Shaping a nanobody against a KaiB domain protein

The surface this nanobody covers is an exposed strand of the target and the helix beside it. Leucines and isoleucines form an oily patch there, with charged side chains around the rim. The target is a KaiB domain protein from Desulfobacterales, and the sequence may be just one domain of it.

Target: MTKAINENNQKYTLKLFIAGNEPNSVRAIENIKDILDSNIKDKYKLELIDILTDFQSAIDHGVLVTPMLIIIEPPPETTIIGSMSDAEKLKAALRIK

Starting nanobody: QVQLQESGGGLVQAGGSLRLSCAASGRTSSLRTMGWFRKAPGKEREFVAAINLDDGRTYYADSVKGRFAFSRDNAKNTVYLQMNSLKPEDTAVYYCVATEYVLNRGPIDRFYQYWGQGTQVTVSS

Predicted starting complex, target first:
């Protein structure tokens, strides 16, 4: 039985790996911020990691493609690849509805 | 929105010190990172320093490391840049910047959503 998690005190921690000004990276930043602000405003922290300036962080997290979103909190860790144009995919991964 | 106001710029002799301040106002509770960029005539805009507002970690450009120190007040709405051992090449307009993103490294200017008007720092030899 799958239970949706939508508690007022739930906090979300996310990391978005991008590559410089690559168009999909630019789109991912915009799309993700819009989705997060529309659904879990003030309940999240989003870290932006540019692999062109922090390649070691990409290695440490096993990042093979960009843009790549890793949802750290709530567990379990979930990975979403791409520009995040599909808002329902991200909302499902965050377990909100 | 967020507005940023710099102060503390001015003229100083080489080897001297200045302390820049940046006050944030507006919807500041969502800010996660604040920092400084600088622009000298004929040069590209350059990252100087940043501070993570959640845990206080600081990041510095190599050119200022060991000479500049970032700090903030307890309210998190004002940050300071202590600039010591100033050199003529530090002469620039210094811009306070802020963003809602957590930045772990790679002080890329387009990640900063808010920019102040700038304060002039002039270091004479």
């Amino acid at each position: 039985m799958t239970k949706a998690i939508n508690e007022n005190n739930q906090k979300y921690t996310l990391k978005l790996f991008i590559a410089g000004n690559e168009p999909n990276s630019v789109r991912a930043i915009e799309n993700i911020k819009d989705i997060l602000d529309s659904n879990i405003k003030d309940k999240y922290k989003l870290e932006l990691i540019d692999i062109l300036t922090d390649f070691q962080s990409a290695i440490d997290h096993g990042v093979l493609v960009t843009p790549m979103l890793i949802i750290i909190e709530p567990p379990p860790e979930t990975t979403i690849i791409g520009s995040m144009s599909d808002a329902e995919k991200l909302k499902a991964a965050l377990r909100i509805k | 929105q967020v507005q940023l106001q710099e102060s503390g710029g001015g003229l100083v002799q080489a080897g001297g010190s200045l302390r820049l301040s940046c006050a944030a106002s507006g919807r500041t509770s969502s800010l996660r990172t604040m920092g400084w960029f600088r622009k000298a005539p004929g040069k590209e805009r350059e990252f100087v320093a940043a501070i993570n507002l959640d845990d206080g970690r600081t990041y510095y450009a190599d050119s200022v490391k060991g000479r500049f120190a970032f700090s903030r007040d307890n309210a998190k709405n004002t940050v300071y840049l202590q600039m010591n051992s100033l050199k003529p090449e530090d002469t620039a307009v210094y811009y306070c910047v802020a963003t809602e993103y957590v930045l772990n490294r790679g002080p890329i200017d387009r990640f900063y959503q808010y920019w102040g008007q700038g304060t002039q720092v002039t270091v004479s030899s």

All structures and outcomes here come from computational prediction, so real molecules may behave differently. Residues are numbered sequentially along each chain, without an antibody numbering scheme.

The nanobody starts out binding mostly through CDR3, its third binding loop, which lies along the target strand from L46 to L48. Each round makes one or more changes to the baseline, meaning the best design so far, and is compared with it.

Round 1. In the N104Y variant, the predicted interaction with the target is weakened. N104, in CDR3, both touches the target's E47 and hydrogen bonds to it. Tyrosine keeps the touch but loses the bond, which suggests that a short amide is better placed than a long ring to meet this carboxylate.

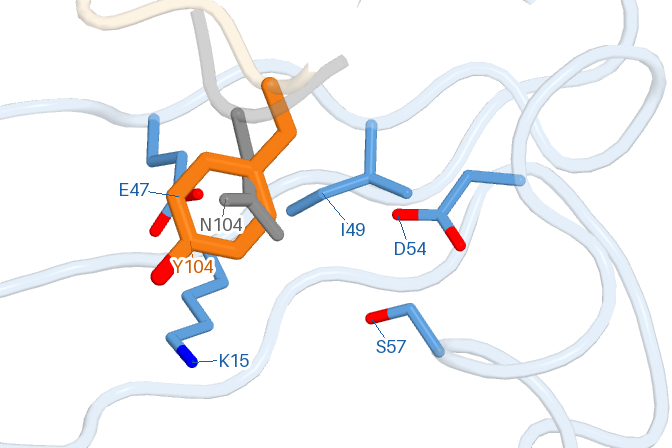
N104Y near the target's E47, I49 and D54, with the old side chain in gray, the new one in orange and target residues in blue. These views use one predicted model apiece and draw its polar contacts as dashes; a bond that most other predictions lack is treated as absent in the text.

Round 2. As a result of D54E in CDR2, with Y101K, L103I and R110E in CDR3, much of the predicted affinity is lost. The variant has no reliable placement on the target. In the baseline, the binder's D54 forms a salt bridge with target K45, Y101 rests against target K33, L46 and L48, and R110 hydrogen bonds to target G20 and N21. Putting a charge beside the leucines and reversing another are both plausible causes, but their effects can't be separated.

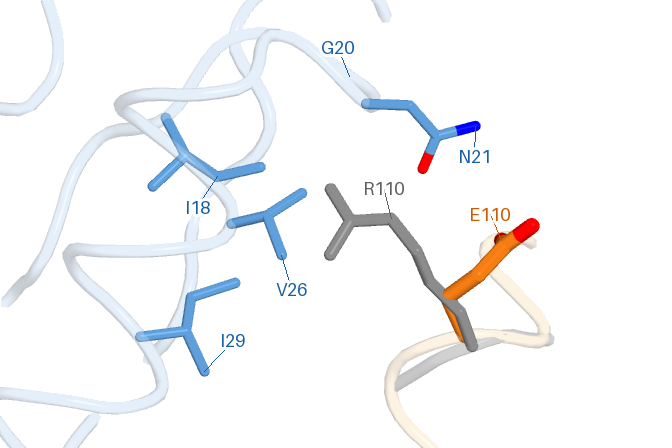
R110E near the target's G20 and N21, with the variant laid onto the earlier design's pose.

Round 3. Together, Y101S, L103V, N104H and I108Q are expected to weaken binding severely. Again the model cannot settle on a complex. These CDR3 changes remove the ring that covers the target's leucines, alter the hydrogen bond partner of target E47 and replace the isoleucine lying against target D50. The loop becomes less hydrophobic, which may matter, though no single change can be blamed.

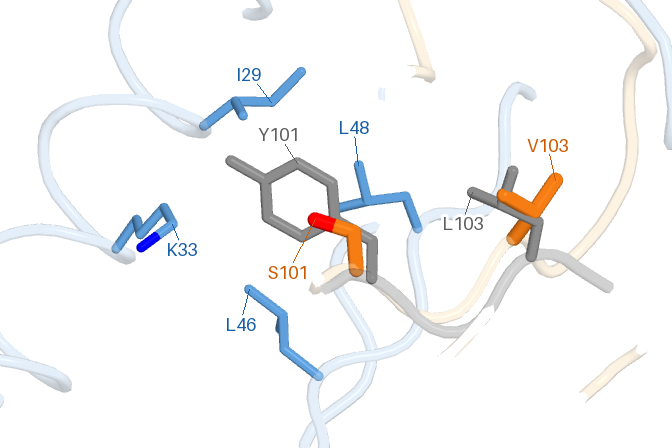
Y101S and L103V near the target's I29, K33, L46 and L48, with the variant laid onto the earlier design's pose.

Round 4. With V102I, the binder is predicted to hold the target about as tightly as the baseline does. V102 pairs its backbone with that of target L46 and L48, as neighbouring strands do in a sheet. Isoleucine keeps those hydrogen bonds, while its side chain leans on target K45 and E47 instead of L46 and E47. Both residues are hydrophobic, branched and comfortable in strands, which probably explains the tie. Valine stays.

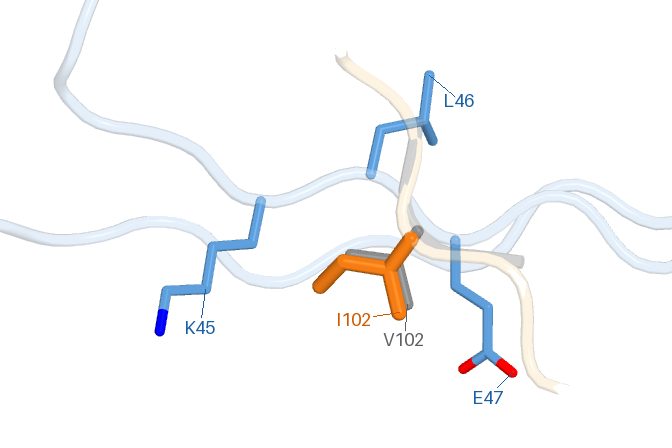
V102I alongside the target's K45, L46 and E47.

Round 5. The modelled complex with the E100Q variant is less tight than the baseline. E100, in CDR3, forms a salt bridge with K33 on the target helix, despite sitting near the like charge of target D37. Glutamine gives up that bridge and hydrogen bonds to target Y44, while the binder's N104 switches from target E47 to target D54. The attraction to K33 seems to be worth more than relief from D37.

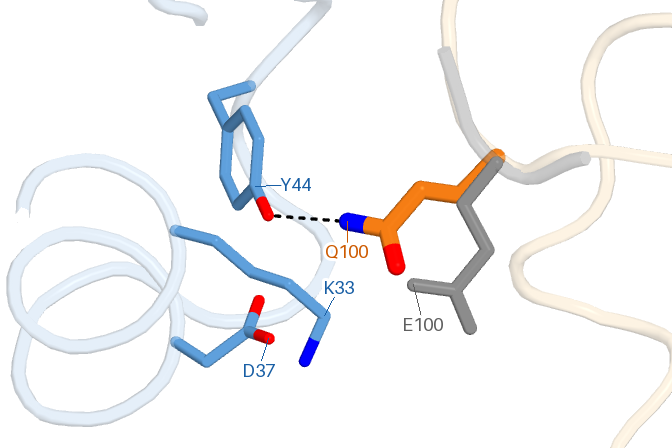
E100Q with the target's K33, D37 and Y44.

Round 6. In the V102R variant, the computed interaction is greatly weakened, and no dependable binding arrangement emerges. Arginine might seem a good partner for target E47, but target K45 is close too. A long, charged side chain probably fits poorly where the two backbones must pair closely.

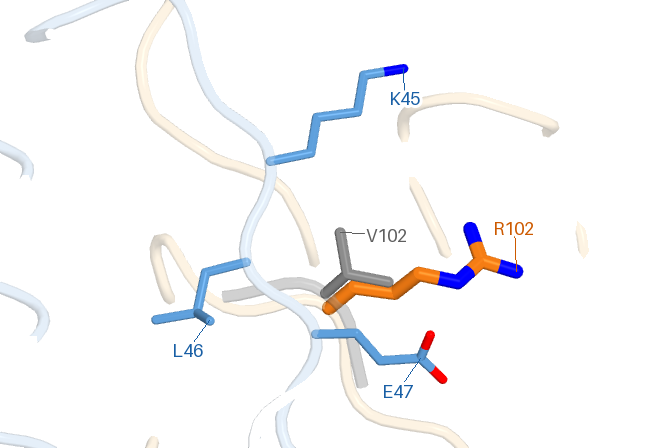
V102R by the target's K45, L46 and E47, with the variant laid onto the earlier design's pose.

Round 7. Combining R32L in CDR1 with L103V, N104Y and G106L in CDR3 brings a large loss of predicted affinity. The binder's position becomes uncertain, so there are no new contacts to read. R32, L103 and G106 only graze the target in the baseline. N104Y is already known to fare worse alone, and the larger drop here suggests that even lightly touching residues can matter, perhaps by shaping the loop.

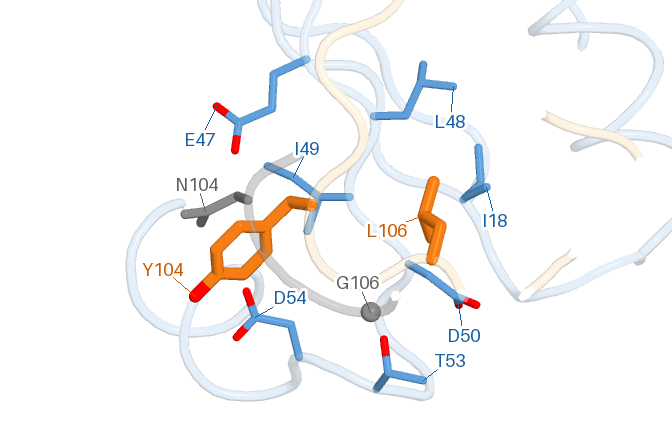
N104Y and G106L near the target's E47, D50, T53 and D54.

Round 8. The set R32K, R105K, G106K and F111Y is expected to weaken binding. K32 now lies against target K45. In CDR3, K105 still touches target D54 but lacks arginine's salt bridge, and K106 only brushes target T53. Y111 keeps phenylalanine's contacts with target I18 and L48 and trades D50 for I29, while the binder's R110 eases away from target N21. The lost bridge or a hydroxyl near the oily patch could contribute, but neither is tested alone.

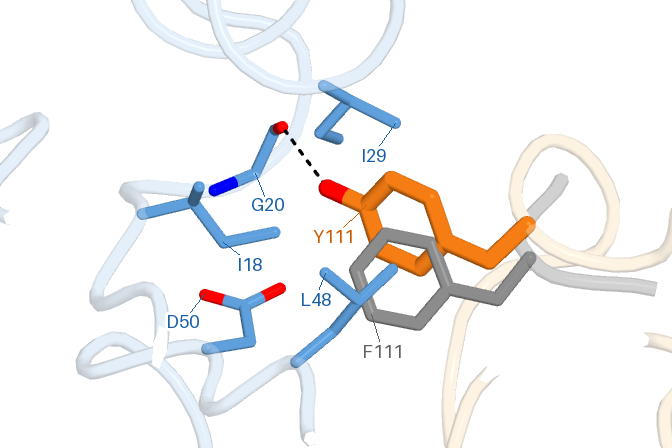
F111Y among the target's I18, G20, I29, L48 and D50.

Round 9. With R32Y, D54S, V102I and R105E, predicted binding is about the same as the baseline's. The binder gives up its salt bridges to target K45 and target D54. In return, Y32 settles against K45 and E105 hydrogen bonds to target T53, while I102 keeps the backbone pairing. The binder's N104 also moves from target E47 to target D54, and F111 leaves target D50. Gains and losses may be cancelling, and none of these changes is kept from this round.

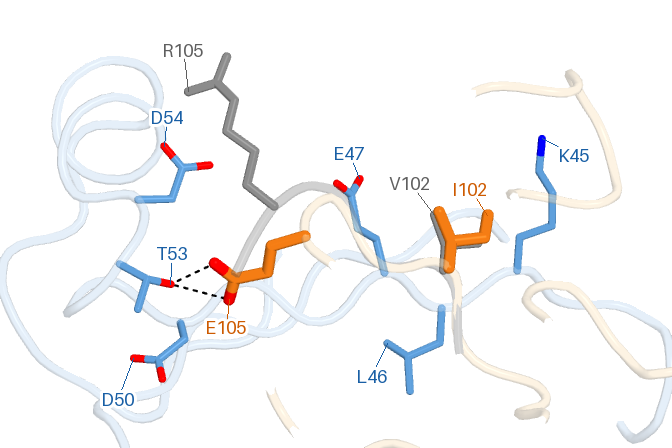
V102I and R105E along the target's K45, E47, T53 and D54.

Round 10. The R110S variant is predicted to bind less tightly than the baseline. Arginine reaches across a target loop, lying against G20 and N21 and hydrogen bonding to both, through the backbone in the case of G20. Serine keeps only a bond to N21, so the lost reach is a likely cause. The binder's R32 also ends up near the like charge of target K45.

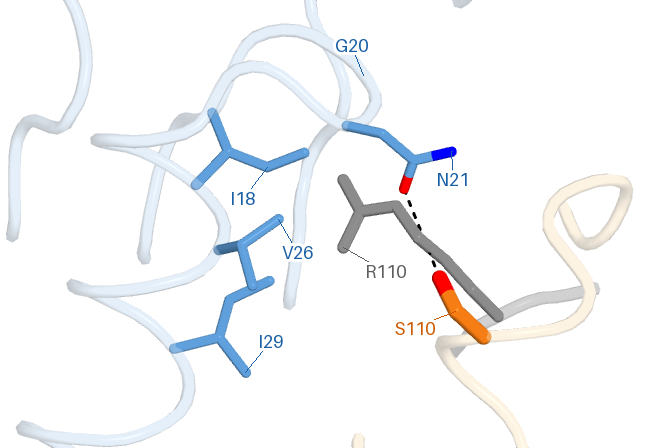
R110S beside the target's G20 and N21.

Round 11. In the V102T variant, the modelled interaction is much weaker, with no trustworthy docked structure. Threonine has nearly valine's shape, with a hydroxyl replacing a methyl group. Since isoleucine is tolerated and arginine is not, this position appears to need a nonpolar side chain as well as a suitable shape.

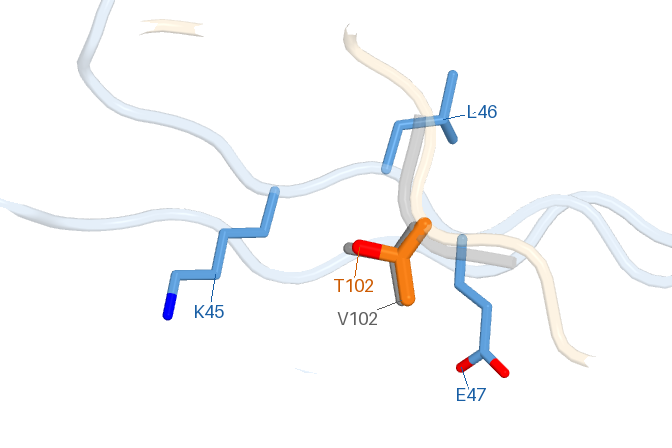
V102T next to the target's K45, L46 and E47.

Round 12. As a result of E100S, predicted affinity falls. Short, neutral serine hardly reaches target K33, and the binder's R32 again sits close to the positive charge of target K45. As with glutamine, the missing salt bridge to K33 is the simplest explanation.

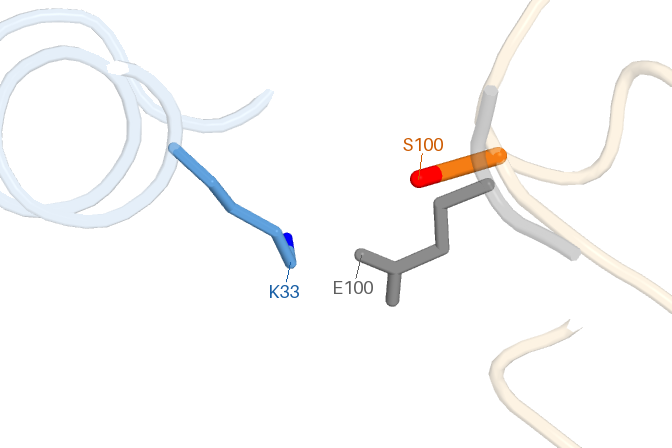
E100S with the target's K33.

Round 13. R32Y on its own is expected to improve binding. Arginine at this CDR1 position only skims target Y44 and K45, whereas tyrosine lies against K45. An aromatic ring can cover the hydrocarbon part of a lysine without bringing another positive charge near it, which probably accounts for the gain. R32Y is carried forward into the new baseline.

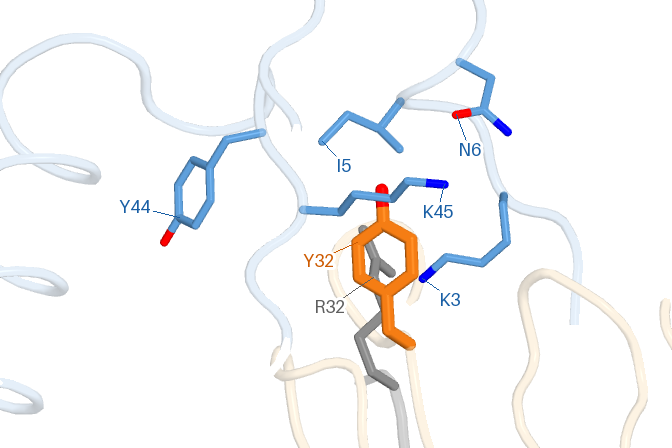
R32Y near the target's Y44 and K45.

Round 14. With Y101A, the binder is predicted to hold the target far more loosely, and the model finds no convincing place for it. Alanine removes the ring that spans K33 on the target helix and L46 and L48 on the strand. Earlier rounds change Y101 only in company, but this one isolates it and points to the ring as a central anchor.

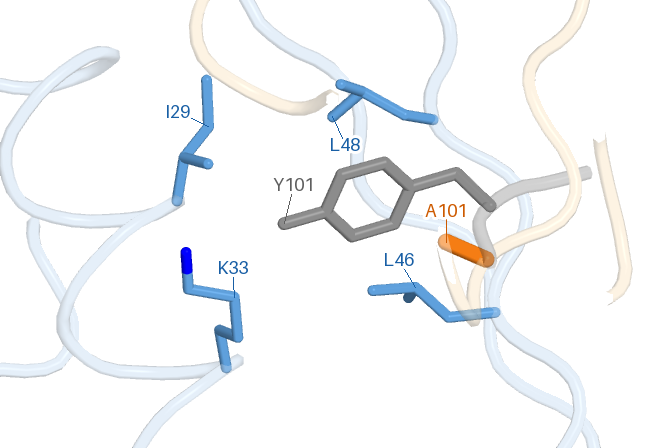
Y101A facing the target's I29, K33, L46 and L48.

Round 15. The computed complex with the E100V variant is much less tight than the baseline. Valine makes only glancing contact with target K33, and the binder's R110 loses its packing against target N21. Glutamine, serine and valine all forfeit the salt bridge and all fare worse, which argues for a negative charge here.

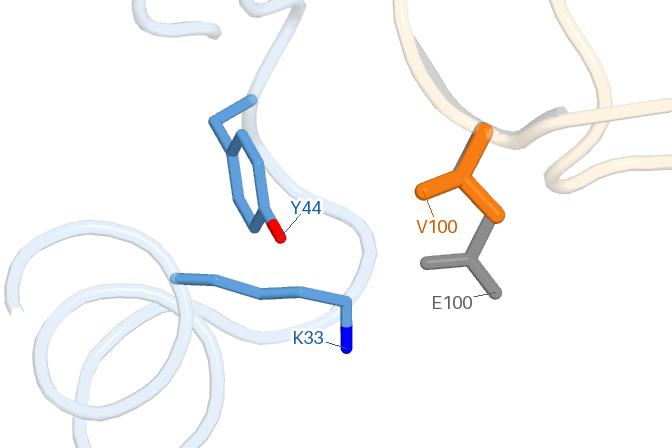
E100V near the target's K33 and Y44.

Round 16. In the Y112F variant, the predicted interaction is greatly weakened. Neither tyrosine nor phenylalanine at this CDR3 position makes lasting contact with the target, so the contacts don't explain the result.

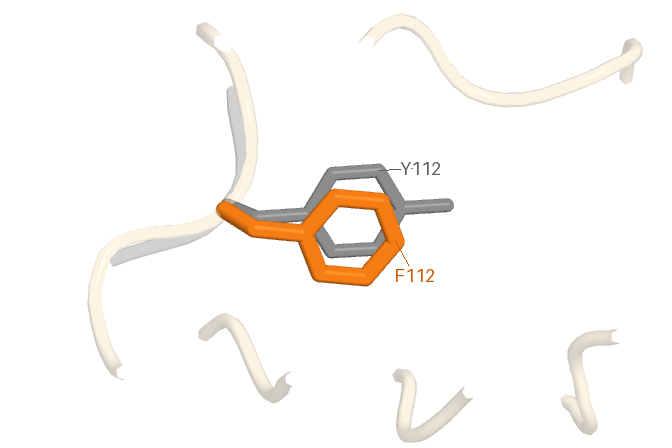
Y112F, with no target residue close enough to be drawn.

Round 17. As a result of Y32N, some predicted affinity is lost. Asparagine still touches target K45 and even hydrogen bonds to it, but the salt bridge between the binder's D54 and that lysine disappears. The new bond looks like a poor exchange for the bridge and the broad face of the ring.

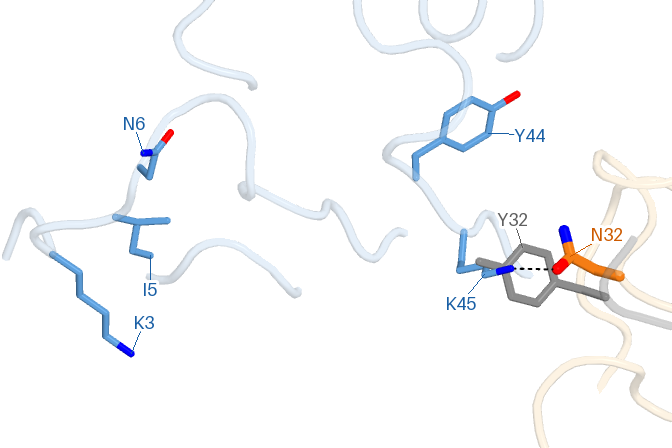
Y32N near the target's Y44 and K45.

Round 18. N52R in CDR2, with R105E, P107T and Y112F in CDR3, is expected to improve binding. N52 and P107 have no steady target contacts, but R52 forms a salt bridge with target E47, and T107 lies along target L48, I49 and D50, hydrogen bonding to the L48 backbone. E105 loses the bridge to target D54, and F112 stays out of contact. The binder also shifts: its A24 and T28 meet target I5, and T28 pairs backbones with target N6, while I108 leaves target D50 and R110 loosens its hold on target G20 and N21. No one change can take the credit, and Y112F, so costly alone, shows how much context can matter. All four are carried forward.

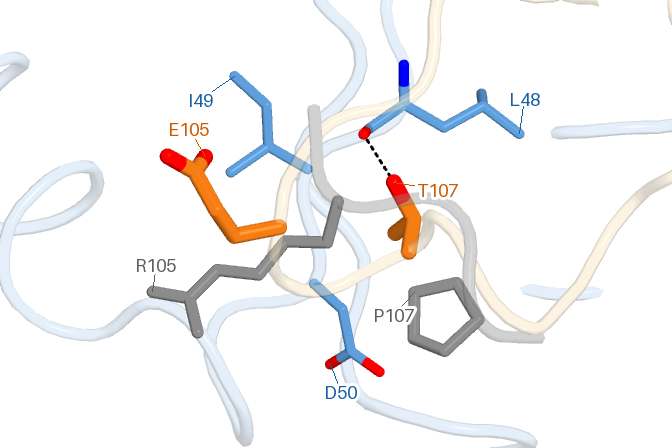
P107T and R105E near the target's L48, I49 and D50, with the old binder laid onto the new pose.

The best design overall carries R32Y, N52R, R105E, P107T and Y112F. It is predicted to bind far better than the starting nanobody, and its interface is modelled with confidence.

Final nanobody: QVQLQESGGGLVQAGGSLRLSCAASGRTSSLYTMGWFRKAPGKEREFVAAIRLDDGRTYYADSVKGRFAFSRDNAKNTVYLQMNSLKPEDTAVYYCVATEYVLNEGTIDRFFQYWGQGTQVTVSS

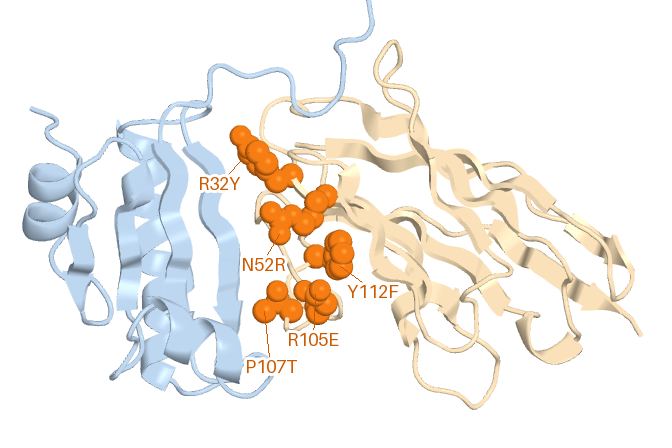
The whole final complex, with the target in pale blue, the binder in pale orange and the side chains that differ from the start as orange spheres.

What the predictions favor is a CDR3 paired along the target strand at L46 and L48. Binder position 102 needs a branched hydrophobic residue, valine or isoleucine, and 101 needs bulk like tyrosine's to cover the patch between strand and helix. F111 extends that cover over target I18, I29 and L48, though it is never changed alone.

Around this core, the predictions favor glutamate at 100 for target K33, tyrosine at 32 against target K45 and asparagine at 104 for target E47. Arginine beats serine at 110, and in the final design it pairs with target D50. The binder's D54 bridges to K45, while R52, T107 and the CDR1 contacts with the target's N-terminal stretch add to the interface, with support only as a group.

The changes to avoid are polar or charged side chains at 102, a small residue at 101, loss of the charge at 100 and Y112F by itself. A new hydrogen bond is no assurance of better predicted binding here, especially when it comes at the price of a salt bridge.